Substitutions in a nanobody directed at the modifier of suppressor tRNAs

The target was the protein known as modifier of suppressor tRNAs, or possibly one domain of it. Its site spanned several strands and their neighbouring loops, where hydrophobic side chains lay among lysines. The binder was a nanobody of 118 residues, numbered here sequentially rather than by an antibody scheme.

Target sequence: MYDVKRVIEICEEAYEKVEVVDMGNYTKIKTFYTKVCFFDEPCEMVCEYIVGVMESGIVVTRFKDKRMMVFKTIEEFSYWVGA

Starting nanobody: QVQLVESGGGLVQPGGSLRLSCAASGFTFSDNNMNWYRQVPGQGLEWVTSISYDGGTTYADSVKGRFTVSRDNPKSTVSLQMNSLKPEDTGVYYCMANNDYDPDSWHWGQGTQVTVSS

The two are predicted to dock like this:
């Protein structure tokens, strides 16, 4: 079992905003950044990644991209986040 | 409350068949693509197949010609017919829903075990 709190902490440190939902058998983490609009005013927050902390791995998809990354350890996930 | 519940897994001999189902609730099923992934023992998740909201299908090379994905929008279900099963197909199969334009539409099921062994 993955240490879900550590994964959330990594996301909170790396991304402007996260939303966490307990789905029962896995944890879903949505990450966001602020889109800057005309005249440098913030316009809206946009979802960047969707992270699933599952028994089988840490699954990451980029919003609008059907490709999926799977990390088998928190260390691999953390390295990817910092890259 | 969103739910995806997989069923239909089991133990089967090589060459056999299984049909998996995924029952969806709590979101607009017909607006979403549906996907099957599997967790192979000792490995992470592997994409298996997808069926788009409009019915288009795609398959991983390892399952083409053996697996068929289908959806029943009135019943809010997606099914995976698995034929000519091999030991390499052993794993936990997960149903996943997504809409490319709505991050809140991204959901995972709890999984169903498929074991192919003689």
């Amino acid at each position: 079992m993955y240490d879900v709190k550590r994964v959330i902490e990594i996301c909170e440190e790396a991304y402007e905003k996260v939303e966490v939902v307990d789905m029962g058998n896995y944890t879903k983490i949505k990450t966001f950044y602020t889109k800057v609009c005309f005249f440098d005013e913030p316009c809206e927050m946009v979802c960047e990644y969707i992270v699933g902390v599952m028994e089988s791995g840490i699954v990451v998809t980029r919003f609008k991209d059907k490709r999926m990354m799977v990390f088998k350890t928190i260390e691999e996930f953390s390295y990817w986040v910092g890259a | 409350q969103v739910q995806l519940v997989e069923s239909g897994g089991g133990l089967v001999q090589p060459g056999g068949s299984l049909r998996l189902s995924c029952a969806a609730s709590g979101f607009t099923f017909s607006d979403n693509n549906m996907n099957w992934y599997r967790q192979v023992p000792g490995q992470g998740l592997e994409w298996v197949t997808s069926i788009s909201y409009d019915g288009g299908t795609t398959y991983a090379d390892s399952v083409k010609g053996r697996f068929t994905v289908s959806r029943d929008n009135p019943k809010s279900t997606v099914s995976l017919q698995m034929n000519s099963l091999k030991p390499e197909d052993t794993g936990v199969y997960y149903c996943m829903a997504n809409n490319d334009y709505d991050p809140d539409s991204w959901h995972w099921g709890q999984g169903t075990q498929v074991t192919v062994s003689s």

All structures and effects described here were computed, and none was confirmed by experiment.

In the starting model, the binder's third complementarity-determining loop (CDR3) placed Pro103 against target Cys47 and Phe63, Asp104 in a salt bridge with target Lys30, and Trp106 on target Ile50, Thr61 and Phe63. The framework also took part, notably through Trp108. Each round altered the parent sequence, meaning the best design so far, and was judged against it.

The first round combined Asp100Tyr and His107Trp, both in CDR3, and was predicted to be damaging. Asp100 had grazed target Phe63, Lys64 and Lys66, while His107 had grazed target Met23, Tyr26 and Lys28. The variant could not be placed reliably, so the effect of the larger rings was unknown, and the starting design remained the parent.

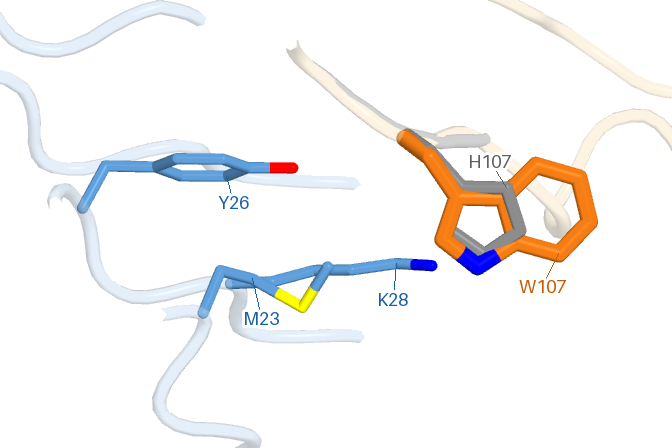
His107Trp, laid onto the parent's pose near target Met23, Tyr26 and Lys28, with the old side chain gray, the new one orange and target residues blue. These views use one predicted model apiece and draw its polar contacts as dashes; the text follows the consensus of the predictions, so the two can differ.

Asp100Ser with Asp102Glu weakened the modelled interaction in round two. Both CDR3 aspartates had lightly touched target Phe63. Serine removed a charge near the target's lysines and glutamate lengthened an acidic side chain, but no dependable pose emerged to show which mattered.

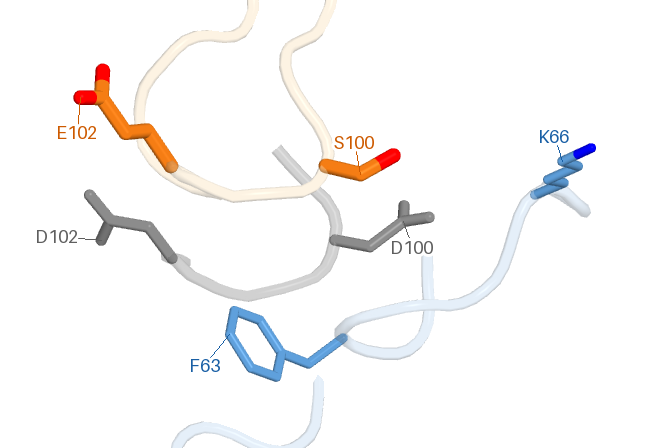
Asp100Ser and Asp102Glu with target Phe63 and Lys66.

Round three, Asn33Arg with Asp100Val, gave a predicted loss. Binder Asn33, in CDR1, had lain at the edge of target Lys66, as had Asp100. Adding a positive charge and removing a negative one beside a lysine may have been unfavourable, although the variant's position was uncertain.

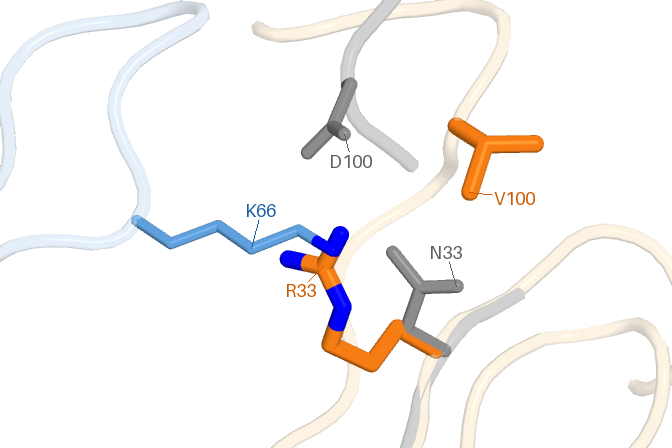
Asn33Arg and Asp100Val, laid onto the parent's pose near target Lys66.

With Asp100Thr and Tyr101Gly, the nanobody of round four was less likely to bind, by the model. Binder Tyr101 had only brushed target Phe63, so little direct contact was at stake. Glycine may have loosened CDR3, but there was no trustworthy complex in which to check.

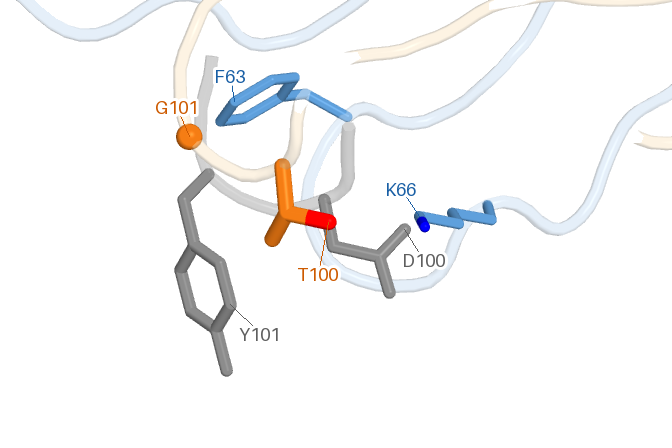
Asp100Thr and Tyr101Gly with target Phe63 and Lys66.

Pro103Phe and Asp104Glu, in round five, were expected to reduce affinity. They replaced the compact ring resting on target Cys47 and Phe63 and lengthened the acid paired with target Lys30. No clear pose resulted. Keeping hydrophobicity and charge was apparently insufficient, perhaps because shape and reach also counted.

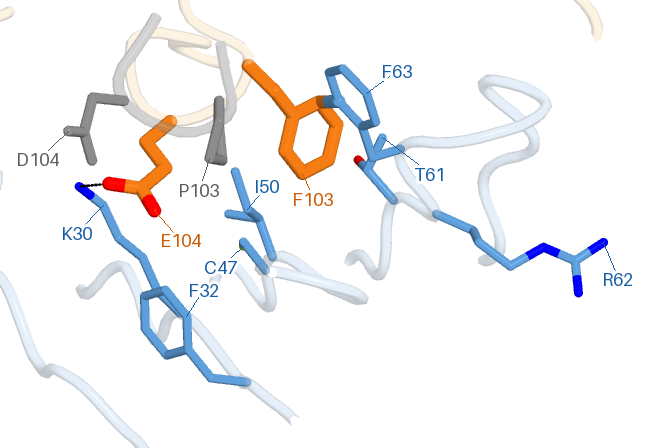
Pro103Phe and Asp104Glu with target residues including Lys30, Cys47 and Phe63.

Round six introduced Asp100Thr, Asp102Tyr and Asp104Ser, and the modelled interaction grew weaker. CDR3 gave up three negative charges at a lysine-rich site. Serine could not reproduce the salt bridge to target Lys30, a plausible cost, though the new contacts were unresolved.

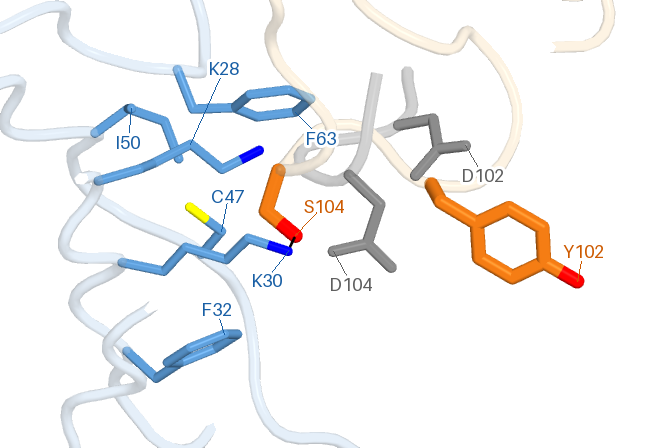
Asp102Tyr and Asp104Ser with target residues including Lys28, Lys30 and Phe63.

Asn33Met and Pro103Asp were predicted to be damaging in round seven. Methionine replaced a polar group near target Lys66, and aspartate put a charge where proline had met the nonpolar Cys47 and Phe63 of the target. Either mismatch might have explained why the model found no convincing placement.

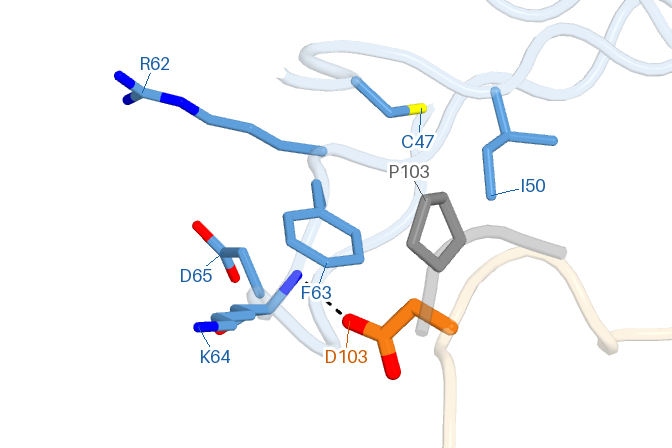
Pro103Asp with target residues including Cys47, Ile50 and Phe63.

Round eight paired Asn33Asp with Asp104Gln, for another predicted loss and an uncertain pose. An acid was added near target Lys66, while the one bridging to target Lys30 became a neutral amide. The two effects could not be separated, and the starting design was still the parent.

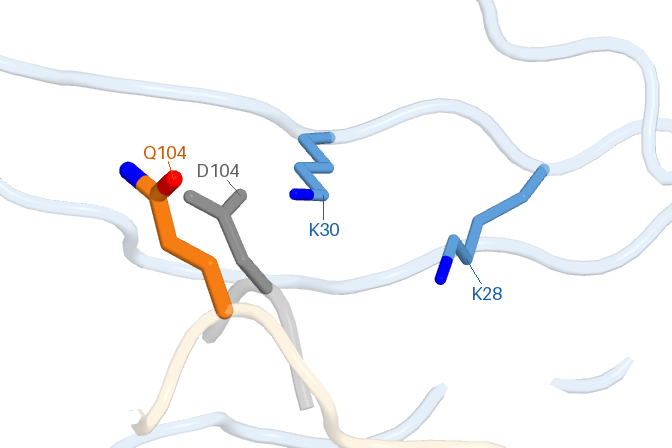
Asp104Gln with target Lys28 and Lys30.

In round nine, Asn98Asp and His107Trp produced a large predicted gain. Position 98 in CDR3, previously without a steady contact, now brought an acid just within reach of target Lys66. Trp107 skimmed target Met23, Tyr26 and Lys28, as histidine had.

The clearer changes lay nearby. Binder Asn99 and Asp104 gained backbone hydrogen bonds to target Lys66 and Lys28, respectively, and Trp106 settled against target Tyr26, although framework Leu45 and Trp108 lost contact with target Val59. The pair may have seated CDR3 more snugly, but neither substitution could be credited alone. This variant became the parent sequence.

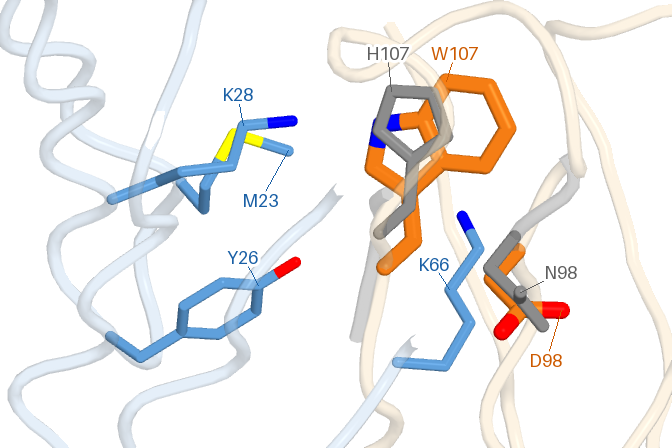
Asn98Asp and His107Trp with target Met23, Tyr26, Lys28 and Lys66.

Tyr101Arg, Asp102Thr and Pro103Arg were expected to reduce affinity sharply in round ten. All three original residues had touched target Phe63, proline most firmly. The variant had no reliable pose, possibly because a much more positive loop was repelled by the target's lysines or because the proline's fit was lost.

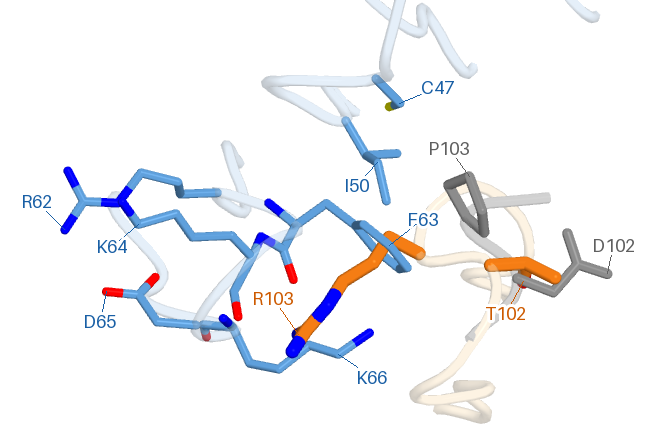
Asp102Thr and Pro103Arg, laid onto the parent's pose near target Cys47, Phe63, Lys64 and Lys66.

Round eleven tested Asn33Asp with Asp100Tyr, and the modelled interaction became far weaker. In this parent, Asn33 had no consistent target contact, and Asp100 only grazed target Phe63 and Lys66. Such marginal contacts did not explain the loss, and the variant could not be positioned with confidence.

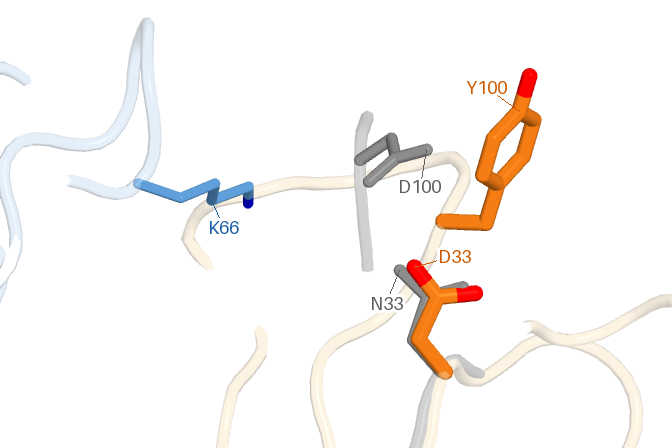
Asn33Asp and Asp100Tyr, laid onto the parent's pose near target Lys66.

Asp98Asn and Pro103Ile brought a large predicted loss in round twelve. The restored Asn98 no longer reached target Lys66, and binder Asn99 lost its backbone bond to that lysine. Ile103 kept contact with target Phe63 but exchanged Cys47 for Tyr49, Ile50, Thr61 and Arg62. Framework contacts were rearranged too, with binder Met96 meeting target Met68 and Tyr37 leaving it. Broader packing at one position had thus accompanied a poorer design, perhaps because the whole interface shifted.

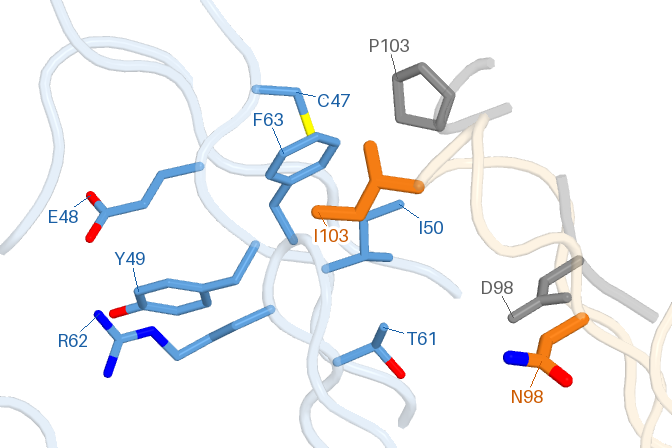
Asp98Asn and Pro103Ile with target residues including Cys47, Tyr49, Ile50 and Phe63.

Round thirteen, comprising Pro103Asp, Asp104Glu and Trp107Leu, was predicted to be severely damaging. It altered the packing on target Cys47 and Phe63, the residue linking target Lys28 and Lys30, and the ring near target Tyr26. With three sites disturbed and no credible pose, no single cause could be assigned.

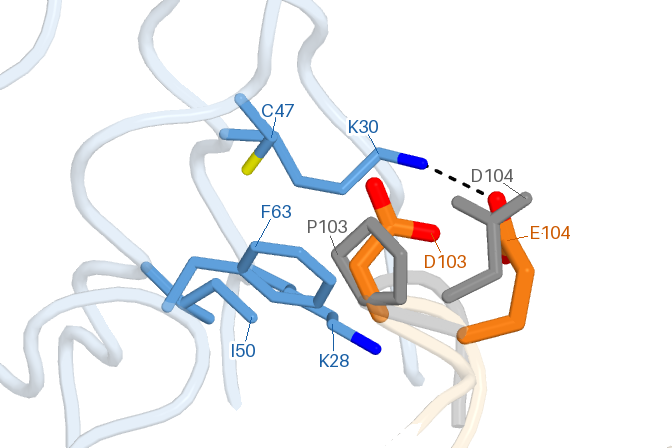
Pro103Asp and Asp104Glu with target Lys28, Lys30, Cys47, Ile50 and Phe63.

Asp100Ile and Pro103Trp made binding much less likely, by the model, in round fourteen. Isoleucine removed an acid near target Lys66, and a bulky indole replaced the proline on target Cys47 and Phe63. The arrangement was unresolved, but the varied replacements tried at 103 suggested that proline's backbone constraint mattered.

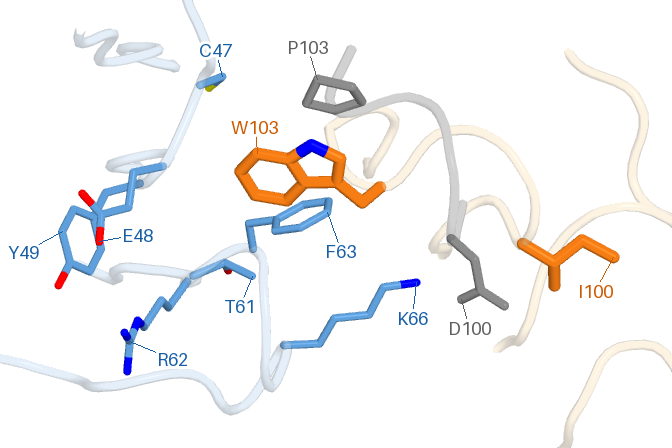
Asp100Ile and Pro103Trp with target residues including Cys47, Phe63 and Lys66.

In round fifteen, Asp104Tyr and Trp107Phe greatly weakened the modelled interaction and left the pose in doubt. Tyrosine relieved a possible repulsion from target Glu19 but could form no salt bridge with target Lys30, while phenylalanine offered less surface near target Tyr26. Since variants with glutamate at 104 had also fared poorly, that position may have needed both aspartate's charge and its short reach.

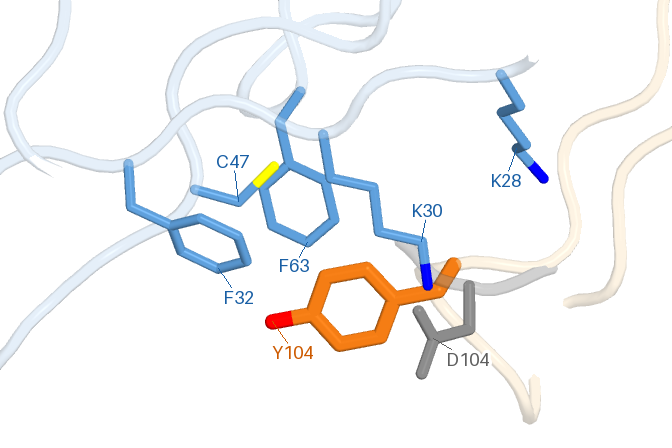
Asp104Tyr with target residues including Lys28, Lys30 and Phe63.

Asp100Pro, Tyr101Ser and Pro103Tyr gave a steep predicted loss in round sixteen. Pro100 barely reached target Lys66, Ser101 had no stable contact, and Tyr103 left target Cys47 to lie against Phe63, Lys64 and Lys66. Binder Trp106 gained a backbone bond to target Tyr26, but this did not compensate. Moving the proline along CDR3 may have reshaped the loop.

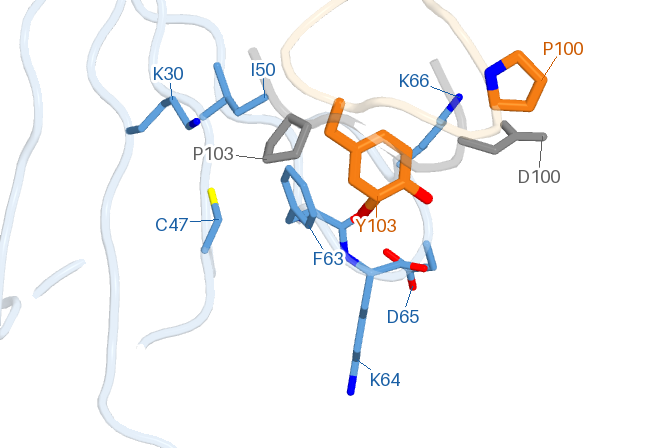
Asp100Pro and Pro103Tyr with target residues including Cys47, Phe63, Lys64 and Lys66.

Round seventeen combined Asp100Ser and Trp107Phe, which were expected to reduce affinity substantially. Ser100 kept only a faint contact with target Phe63. Phe107 packed against target Met23, and binder Asp98 formed a salt bridge with target Lys66 as Asn99 lost its backbone bond there. Meanwhile, binder Trp106 traded its packing on target Tyr26 and Lys28 for Phe63 and Lys66. That displacement may have outweighed the new contacts, and the round nine design remained the parent.

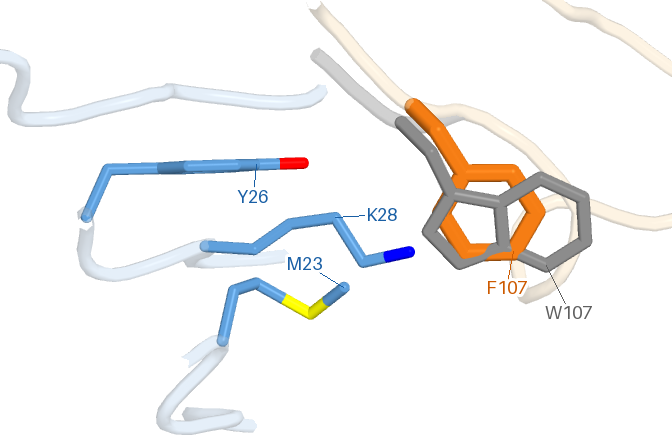
Trp107Phe with target Met23, Tyr26 and Lys28.

Asn33Asp, Asp54Gly and Asp100Tyr were predicted to be advantageous in round eighteen. Binder Asp33 and Asp98 both formed salt bridges with target Lys66, although the backbone bond from binder Asn99 was lost. Tyr100 packed against target Lys64, whose long hydrocarbon stem could suit an aromatic ring. All three substitutions were carried forward.

This variant differed from that of round eleven only by Asp54Gly, which therefore turned a large predicted loss into a gain in this background. Yet position 54, in CDR2, made no steady target contact as either residue. Its effect was presumably indirect, perhaps through loop flexibility or less repulsion from binder Asp33.

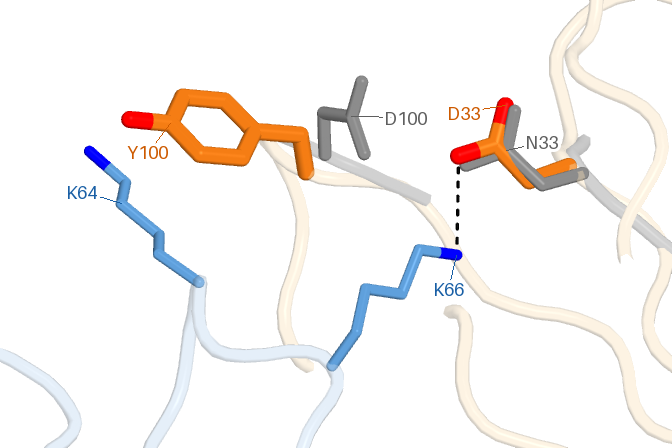
Asn33Asp and Asp100Tyr with target Lys64 and Lys66.

The round eighteen design was the best overall. It carried Asn33Asp, Asp54Gly, Asn98Asp, Asp100Tyr and His107Trp, had a confidently modelled interface, and was far more likely to bind than the starting nanobody, by the model.

Final nanobody: QVQLVESGGGLVQPGGSLRLSCAASGFTFSDNDMNWYRQVPGQGLEWVTSISYGGGTTYADSVKGRFTVSRDNPKSTVSLQMNSLKPEDTGVYYCMADNYYDPDSWWWGQGTQVTVSS

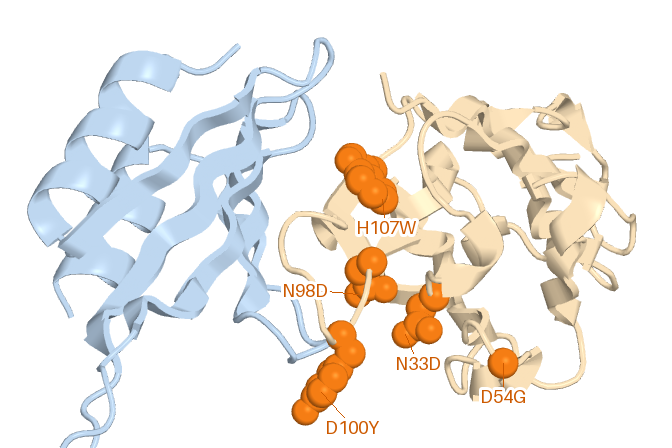
The final complex, with the target pale blue, the binder pale orange and side chains that differ from the start as orange spheres.

Overall, the predictions favoured an aromatic core flanked by well-placed acids. Binder Trp106 covered target Tyr26, Lys28, Ile50, Gly52, Val59 and Thr61, while Trp108 met target Tyr26, Met54 and Met68, and framework Tyr37 and Leu45 added hydrophobic contacts. These binder residues were never varied, so their importance was inferred from the structure. Around them, the model preferred proline at 103 against target Cys47 and Phe63, aspartate at 104 for target Lys30, and tryptophan at 107. It also favoured aspartates at 33 and 98 for target Lys66 and tyrosine at 100 for target Lys64, with the gain from Asp33 and Tyr100 seen only alongside Gly54.

The changes to avoid, by these predictions, were replacing Pro103 or Asp104, shrinking Trp107, and introducing arginine near the target's lysines, although each was tested only in combination with other substitutions.